The target was the primosomal protein N' 3' DNA-binding domain-containing protein from a Clostridiales bacterium.

Target sequence: MNTNIISIKYEDDFCPRTFNGREYSYYTNKILNIGDLVEAPTKYGTKIAKVTRINVPENEIINIKPYMKTITRKINRNRYINLYEIQEDAA

Starting minibinder sequence: MSIKQLVLEVIEKQIDKYAKVFSLSKKEKKEIKKYVMNTEPVRKLIKKYGKLEKYDSEKIRKIVKIIFRKAFVEYMLKTQGGYEDDDEENN

Folding the sequences together gives this model.
């Protein structure tokens, strides 16, 4: 198996830059660290998420394996922060 | 005014406000509007309040502005660069 299992939390729809929701499991082909920002595919489109766990054991995802998707894109943290900071100047 | 028209009005005003700070083209304004209208939180909001006979317009305007902040960041990352180059710099 050449893929790694990670856990993530989505960015909250109503509290920007906040990642306090449920954990979700994904495969990834990227080298990621806890705290990294990623683009997470979902049934309804992509979402910004933060990595909360890496190297998740396969036995945690056995029952959800058919529903799992893959994260292939890491988000540049400085660009992400800068976009929110510029929005504050638009106020 | 319908809930969809209210949501569109708020989004268009936010886009015009942001256009000055982010130097958005006419094409980008149209793309951002389409993107934001198709996000999950906006779709759910329109569905929820489209079934109601009466709703608080000021509350909805506030919610839409918050949703717009996040959706705008998602759009900018996807279309104008905000992803790291697949960890090619990692060994």
């Amino acid at each position: 198996m050449n893929t790694n299992i990670i856990s993530i939390k989505y960015e909250d729809d109503f509290c920007p830059r906040t990642f306090n929701g449920r954990e979700y499991s994904y495969y990834t082909n990227k080298i990621l660290n806890i705290g990294d920002l990623v683009e997470a595919p979902t049934k309804y489109g992509t979402k910004i998420a933060k990595v909360t766990r890496i190297n998740v054991p396969e036995n945690e995802i056995i029952n959800i394996k058919p529903y799992m998707k893959t994260i292939t894109r890491k988000i540049n943290r400085n660009r992400y922060i800068n976009l929110y900071e510029i929005q504050e100047d638009a106020a | 005014m319908s809930i969809k028209q209210l949501v569109l009005e708020v989004i268009e005003k936010q886009i015009d406000k942001y256009a000055k700070v982010f130097s958005l083209s006419k094409k980008e304004k149209k793309e951002i509007k389409k993107y934001v209208m198709n996000t999950e939180p906006v779709r759910k909001l329109i569905k929820k309040y489209g079934k109601l006979e009466k709703y608080d317009s000021e509350k909805i305007r506030k919610i839409v502005k918050i949703i717009f902040r996040k959706a705008f960041v998602e759009y900018m990352l996807k279309t104008q660069g905000g992803y790291e180059d697949d960890d090619e710099e990692n060994n």

All structures and binding changes described here were predicted by computation, and none was measured.

## Mutant 1: I63Y

Binder I63, in helix 4, rested against F14 in a target loop. After I63Y, the binder was predicted to bind about as before, and the starting design remained the baseline. Y63 still met target F14, and binder V21 picked up target D89. The aromatic ring apparently offered F14 little that isoleucine had not already supplied.

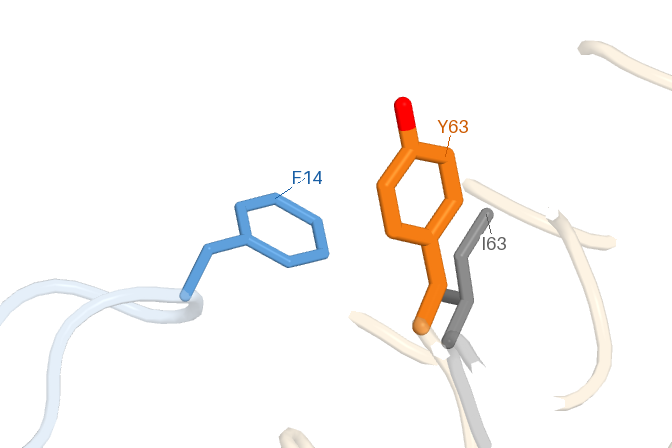
I63Y beside target F14, with the old side chain in gray, the new one in orange and the target residue in blue. The close-ups each come from a single predicted structure, whose polar contacts are dashed; the discussion ignores those that don't recur across predictions.

## Mutant 2: Y18Q, V73Y, D87Q, N90I

Binder Y18 (helix 1) hydrogen-bonded to target Q87 and touched A90, while binder V73 (helix 4) sat against target Y80, L83 and Y84. Binder loop residues D87 and N90 had no steady contacts. Together, the mutations were predicted to impair binding severely, and were dropped. The binder could not be placed reliably. Crowding by tyrosine at 73 was a plausible cause, though never tested alone.

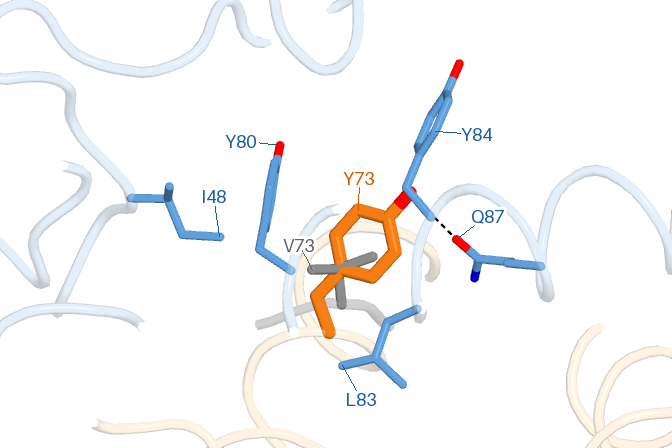
V73Y among target I48, Y80, L83, Y84 and Q87.

## Mutant 3: F22W, R43L, N91A

Binder F22 (helix 1) lay against target I86 and Q87, binder R43 (helix 3) grazed target Y44, and the binder's terminal N91 had no lasting contact. Compared with the baseline, this mutant showed a loss of predicted affinity and was set aside. W22 touched target L83 and I86 but no longer Q87, while L43 and A91 had no steady partners. The indole may have been too bulky beside the target helix.

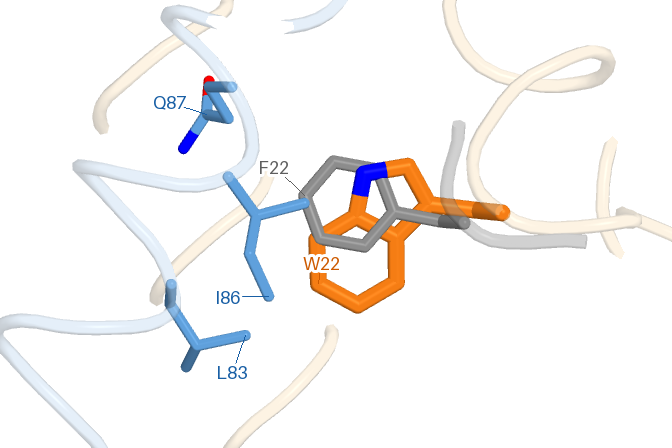
F22W with target L83, I86 and Q87.

## Mutant 4: E40Q, I67K, K78L

Binder E40 (helix 3) formed a salt bridge with target K47. In binder helix 4, I67 touched target F14, and K78 paired with target E39 and hydrogen-bonded to T46. The mutant's computed binding was judged far worse than the baseline's, so it was discarded. Q40 now touched target Y44, K67 stayed on F14, and L78 merely leaned on E39 and T46. Losing both salt bridges probably hurt, as may the closeness of binder E74 to the like-charged target E11.

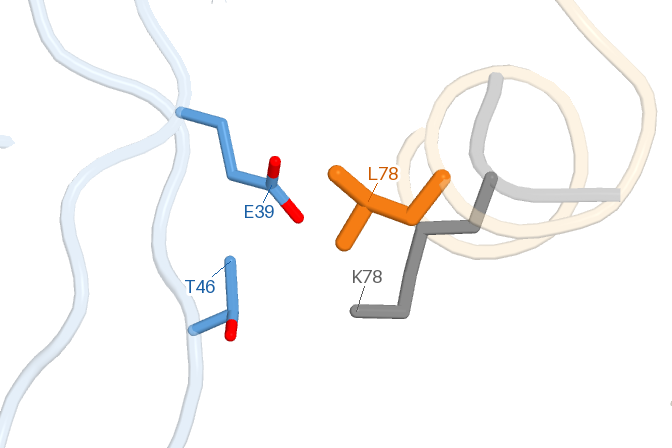
K78L next to target E39 and T46.

## Mutant 5: F22L

This mutation replaced only binder F22, the ring lying on target I86 and Q87. After F22L, predicted binding was much as before, and the baseline stood. L22 held on to target I86, and the hydrogen bond from binder Y18 moved to the backbone of target Q87. A smaller hydrophobic side chain seemed sufficient here, even without a ring.

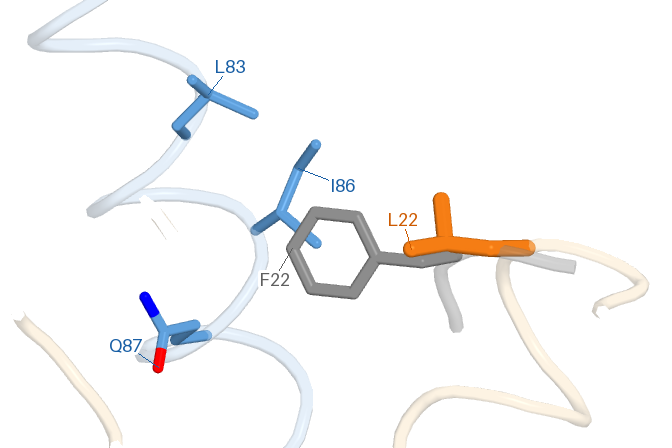
F22L alongside target L83, I86 and Q87.

## Mutant 6: F22Y

Binder F22, in contact with target I86 and Q87, received a hydroxyl group. When introduced into the baseline, F22Y impaired predicted binding and was not kept. Y22 touched target I86 and formed a hydrogen bond to the backbone of L83. That bond may not have repaid the cost of stripping water from the hydroxyl and fitting a longer side chain.

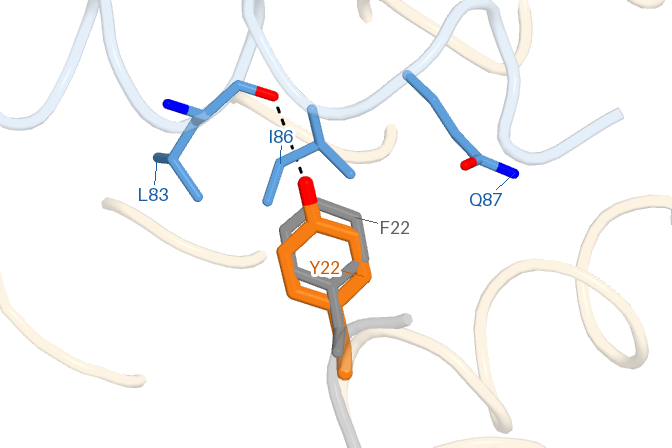
F22Y near target L83, I86 and Q87.

## Mutant 7: Y18I, R69Q, D87E

Binder Y18 hydrogen-bonded to target Q87 and touched A90. Binder R69 (helix 4) also met target Q87, making a backbone hydrogen bond, while binder D87 had no steady partner. Relative to the baseline, the mutant showed a gain in predicted affinity and became the new baseline.

I18 lay against target Q87, Q69 kept the backbone bond and also reached target Y84, and E87 stayed free. Binder V21 and F22 gained target I86 and L83, respectively. Closer hydrophobic packing along the target helix may have helped, but no single mutation could be credited.

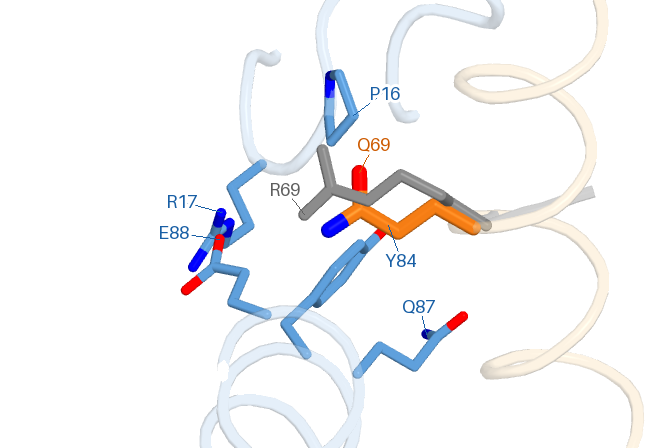
R69Q with target P16, R17, Y84, Q87 and E88.

## Mutant 8: F22H, K70F, Y83R, E84Q

Binder F22 touched target L83 and I86, and binder K70 (helix 4) bonded to the target's E11 backbone and D13 carboxylate. In the binder's tail loop, Y83 contacted target E39, R73 and I75, and E84 paired with target K74. Against the baseline, modelled binding was judged far worse, and the mutant was dropped.

H22 retained only target I86. F70 spread across target E11 and D13 through P16 without the lysine's polar bonds. R83 sat near the like-charged target R73, and Q84 disengaged. Broader packing apparently could not offset the combined losses.

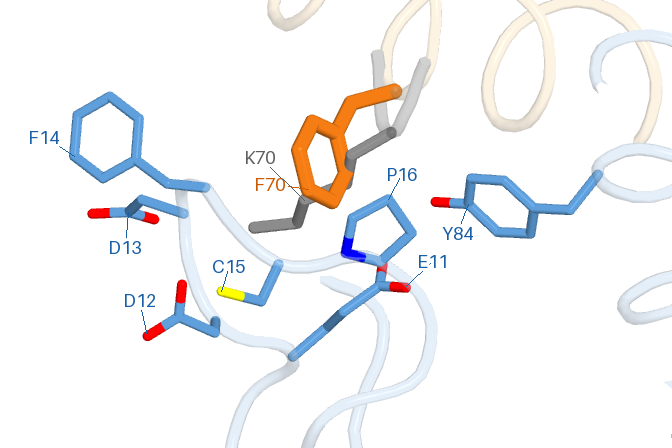
K70F against target E11 through P16 and Y84.

## Mutant 9: L77I

Binder L77, in helix 4, contacted target I48, I75 and L83. After L77I, the binder was predicted to bind more tightly, and the mutation joined the baseline. I77 itself kept only target L83, but binder K70 settled against target D12 and D13, and binder G81 regained a backbone hydrogen bond to target R79 that mutant 7 had lost. Branching nearer the backbone may have let the helix seat better overall.

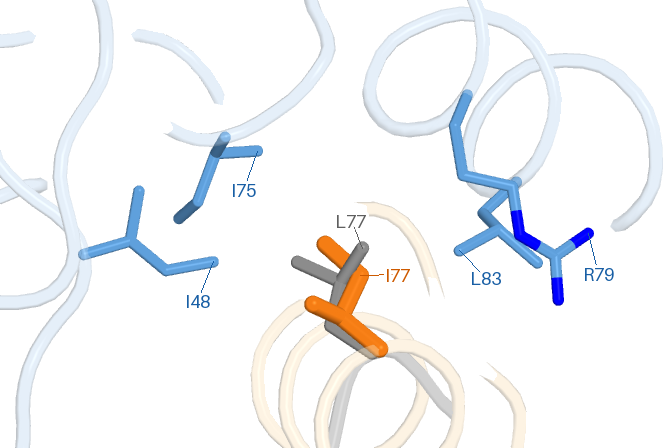
L77I among target I48, I75, R79 and L83.

## Mutant 10: P41A, I63K, E74L, Q80K

Binder P41 (helix 3) touched target D13. In binder helix 4, I63 met target F14, E74 lay on target I48, and Q80 brushed target R79. Introduced together, the mutations improved predicted binding, and all were carried forward.

L74 covered target T46, K47 and I48. K63 remained on F14, while A41 and K80 only skimmed D13 and R79. Leucine plausibly suited the nonpolar surface of target I48 better than a carboxylate did, and may have relieved repulsion from target E11, although its effect was not isolated.

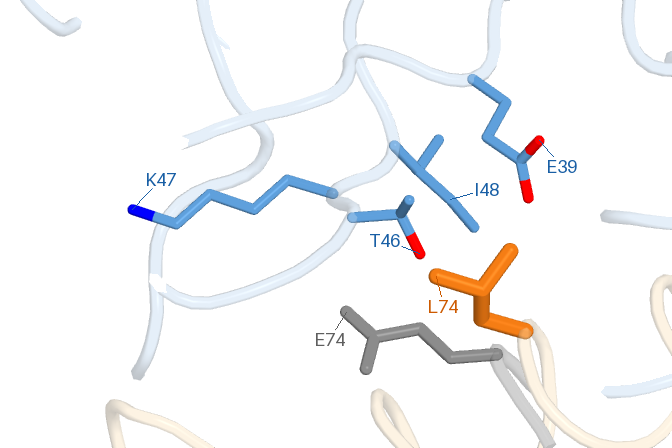
E74L with target E39, T46, K47 and I48.

## Mutant 11: T39V, K63M, K78R

Binder loop residue T39 had no stable contact, K63 touched target F14, and K78 hydrogen-bonded to target T46. Compared with the baseline, the mutant showed essentially no change in predicted affinity and was not adopted. V39 stayed unengaged, M63 met F14, and R78 kept the T46 bond while adding a salt bridge to target E39. That bridge may have added little because water competes for surface charges.

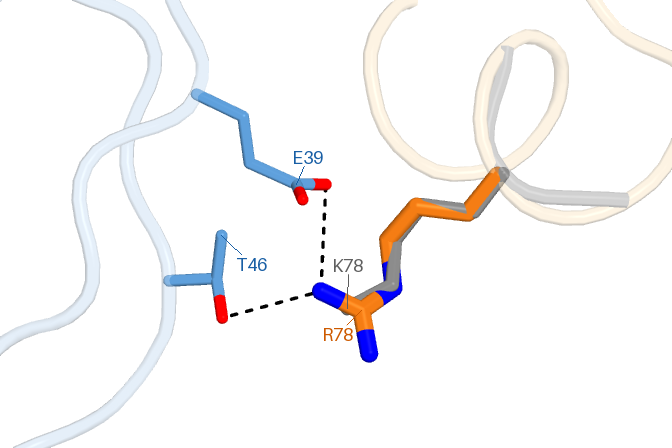
K78R beside target E39 and T46.

## Mutant 12: R43A

Binder R43, in helix 3, had no persistent target contact at this stage. The R43A mutant's computed binding was judged about equivalent, so the baseline was retained. A43 was likewise unengaged, and binder I77 picked up target I75. The long, charged side chain at 43 appeared dispensable.

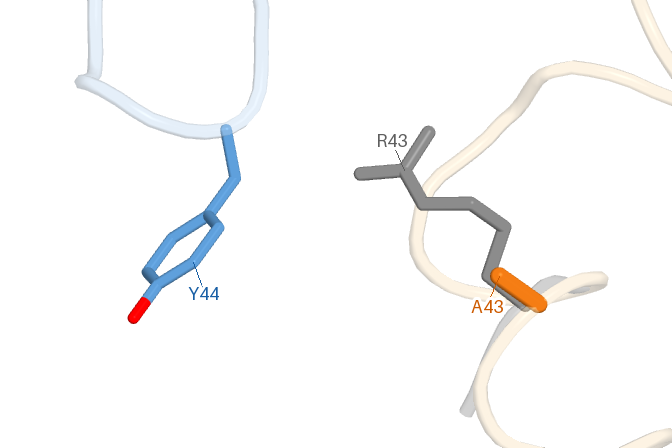
R43A near target Y44.

## Mutant 13: R43K, F72K, M76E, I77E

Binder R43 had no steady partner. In binder helix 4, F72 rested on target Q87, and both M76 and I77 on target L83. After these mutations, the binder was expected to bind far more loosely, and none was kept. No dependable bound arrangement emerged. Charging this hydrophobic face probably spoiled its fit around target L83, since burying a charge without a partner is costly.

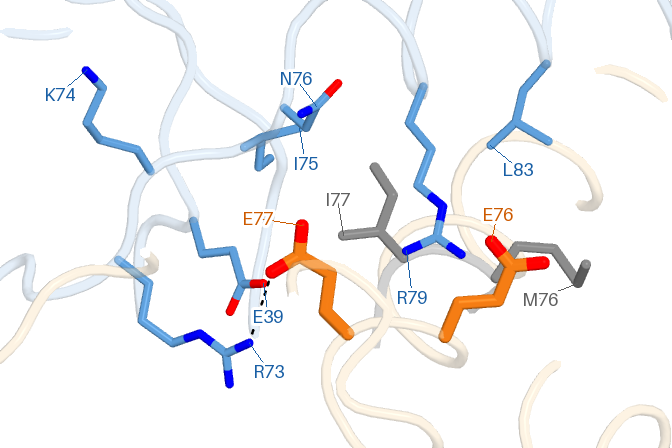
I77E and M76E with nearby target residues, including I75, R79 and L83.

## Mutant 14: Y83R, E84W, E88Q

In the binder's tail, Y83 hydrogen-bonded to target E39 and lay against R73 and I75. Binder E84 held target K74 through both backbone and charge, while binder E88 was free. When introduced, the mutations impaired predicted binding, and the baseline stayed. None of the new residues held a steady contact, which suggested that Y83, E84 or both had fastened the tail to the target strand.

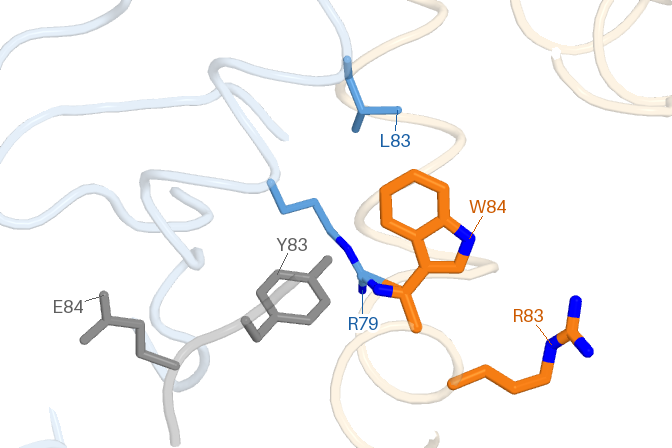
Y83R and E84W with target R79 and L83, the old binder superimposed on the new pose.

## Mutant 15: F22W

Binder F22 now touched target L83, I86 and Q87. In comparison to the baseline, the binder carrying F22W alone showed a loss of predicted affinity and was rejected. W22 kept only target I86, and binder L74 lost target K47. Together with mutants 3, 5 and 6, this suggested a site that tolerated leucine but disfavored side chains larger than phenylalanine.

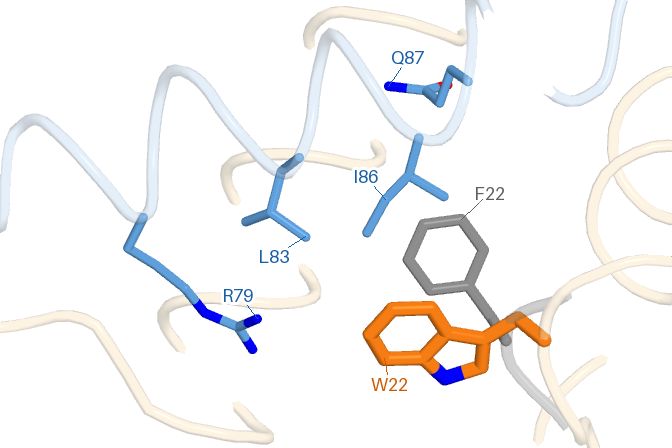
F22W amid target R79, L83, I86 and Q87.

## Mutant 16: F22Y, Q69W, K78F

Binder F22 lay on target L83, I86 and Q87, binder Q69 met target Q87, and binder K78 bonded to target T46. Set against the baseline, predicted binding was judged far worse, and the mutant was abandoned. Y22 retained only I86, and F78 lost the hydrogen bond, just grazing target E39. W69 kept the backbone bond to Q87 and added target E88. F22Y had been unfavorable alone, and the loss at 78 may have compounded it.

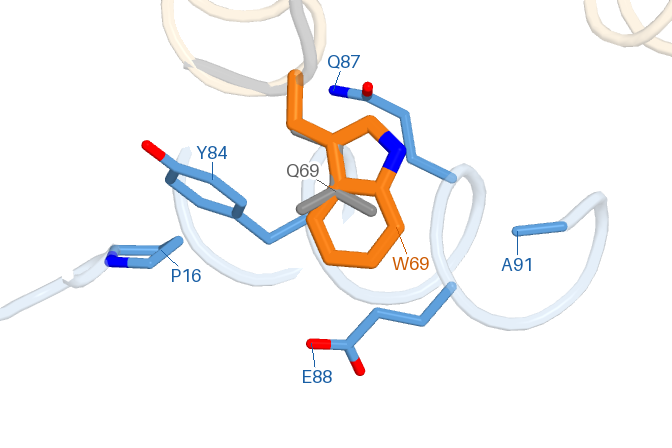
Q69W with target P16, Y84, Q87, E88 and A91.

## Mutant 17: K70Y, K78N, G81Q, Y83Q

Binder K70 bonded to target E11 and D13, and binder K78 to target T46. In the binder's tail, the G81 backbone bonded to target R79, and Y83 engaged target E39, R73 and I75. After the mutations, predicted binding was much looser, so the baseline was unchanged.

Y70 hydrogen-bonded to the target I48 backbone but could not replace the D13 salt bridge. N78, Q81 and Q83 made only glancing contacts, and binder G82 and E84 lost their backbone bonds to target N76 and K74. Release of the tail probably contributed.

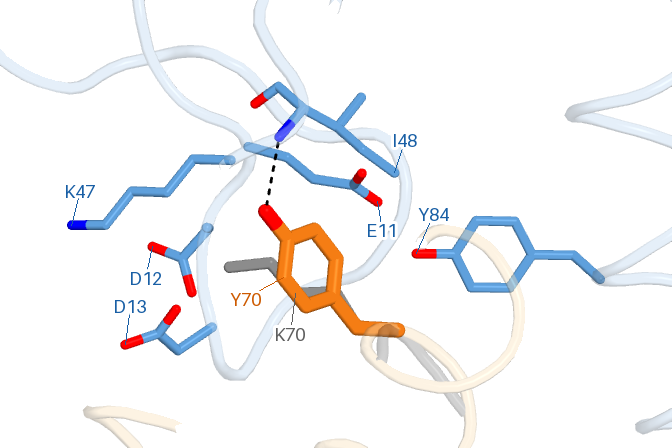
K70Y among target E11, D12, D13, K47, I48 and Y84.

## Mutant 18: K80R

Binder K80, at the end of helix 4, made only marginal contact with target R79. When introduced, K80R had no appreciable effect on predicted binding and was not retained. R80 also just brushed R79, and binder I77 gained target I75. Exchanging one positive side chain for another at the rim seemed to matter little.

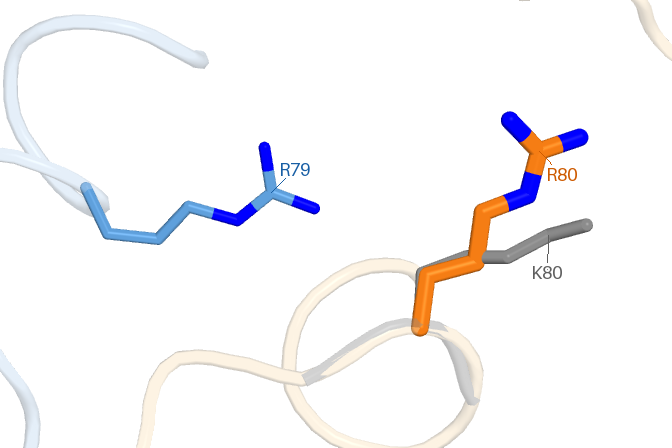
K80R next to target R79.

## Mutant 19: V73F, Y83L, E84N, D86S

Binder V73 sat against target Y80, L83 and Y84. In the binder's tail, Y83 met target E39, R73 and I75, E84 met target K74 and N76, and D86 skimmed target R73. Compared with the baseline, the mutant showed a large loss of predicted affinity and was discarded. Its placement was too uncertain to read contacts from. As in mutant 2, a ring at 73 may have been too large, but the tail mutations could equally have been responsible.

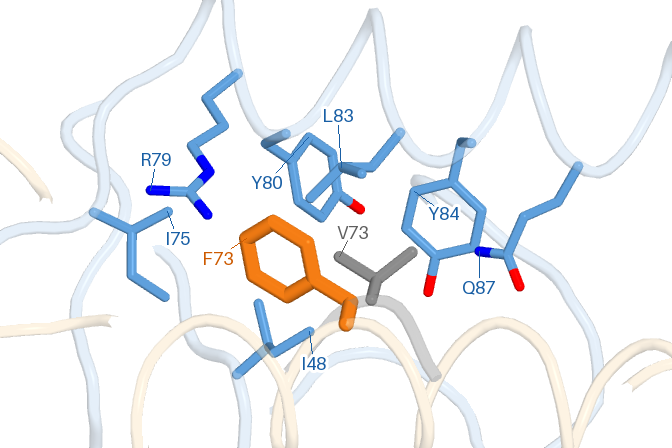
V73F with surrounding target residues, including Y80, L83 and Y84.

## Final design

The best design was mutant 10, carrying Y18I, P41A, I63K, R69Q, E74L, L77I, Q80K and D87E. It was predicted to bind far better than the starting design, and its interface was modelled with confidence.

Final sequence: MSIKQLVLEVIEKQIDKIAKVFSLSKKEKKEIKKYVMNTEAVRKLIKKYGKLEKYDSEKIRKKVKIIFQKAFVLYMIKTKGGYEDDEEENN

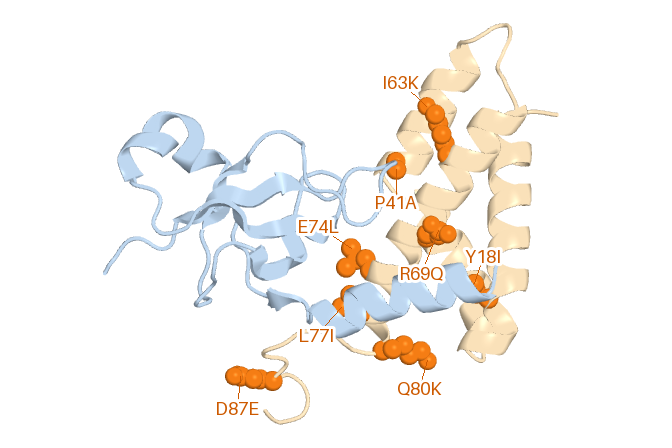
The final complex, with the target in pale blue, the binder in pale orange and side chains that differ from the start as orange spheres.

## What the predictions favored

Against target Y80, L83, Y84, I86 and Q87, the predictions favored a largely hydrophobic binder face made of I18, V21, F22, F72, V73, M76 and I77, with Q69 alongside. Isoleucine beat leucine at 77, the only gain traced to a single mutation. Position 22 suited phenylalanine or leucine, but neither tyrosine nor tryptophan. Mutants with a ring at 73, or charges at 72, 76 and 77, fared far worse, though always with several mutations present.

Around that face, the favored design placed binder L74 over target T46 through I48 and kept polar partners matched: binder E40 with target K47, binder K70 with target E11 and D13, and lysine at 78 (arginine seemed tolerated) with target T46. Every mutant that removed the positive charge at 70 or 78 fared far worse, again alongside other mutations. Binder I66 and I67 covered target F14, while positions 43, 63 and 80 allowed some variation.

The predictions also favored a tail held along target R73 through N76, with backbone hydrogen bonds from binder G82 and E84, a tyrosine at 83 reaching target E39, and an acidic side chain at 84 for target K74. They argued against giving up these tail contacts, placing like charges together, or trading polar bonds for extra bulk.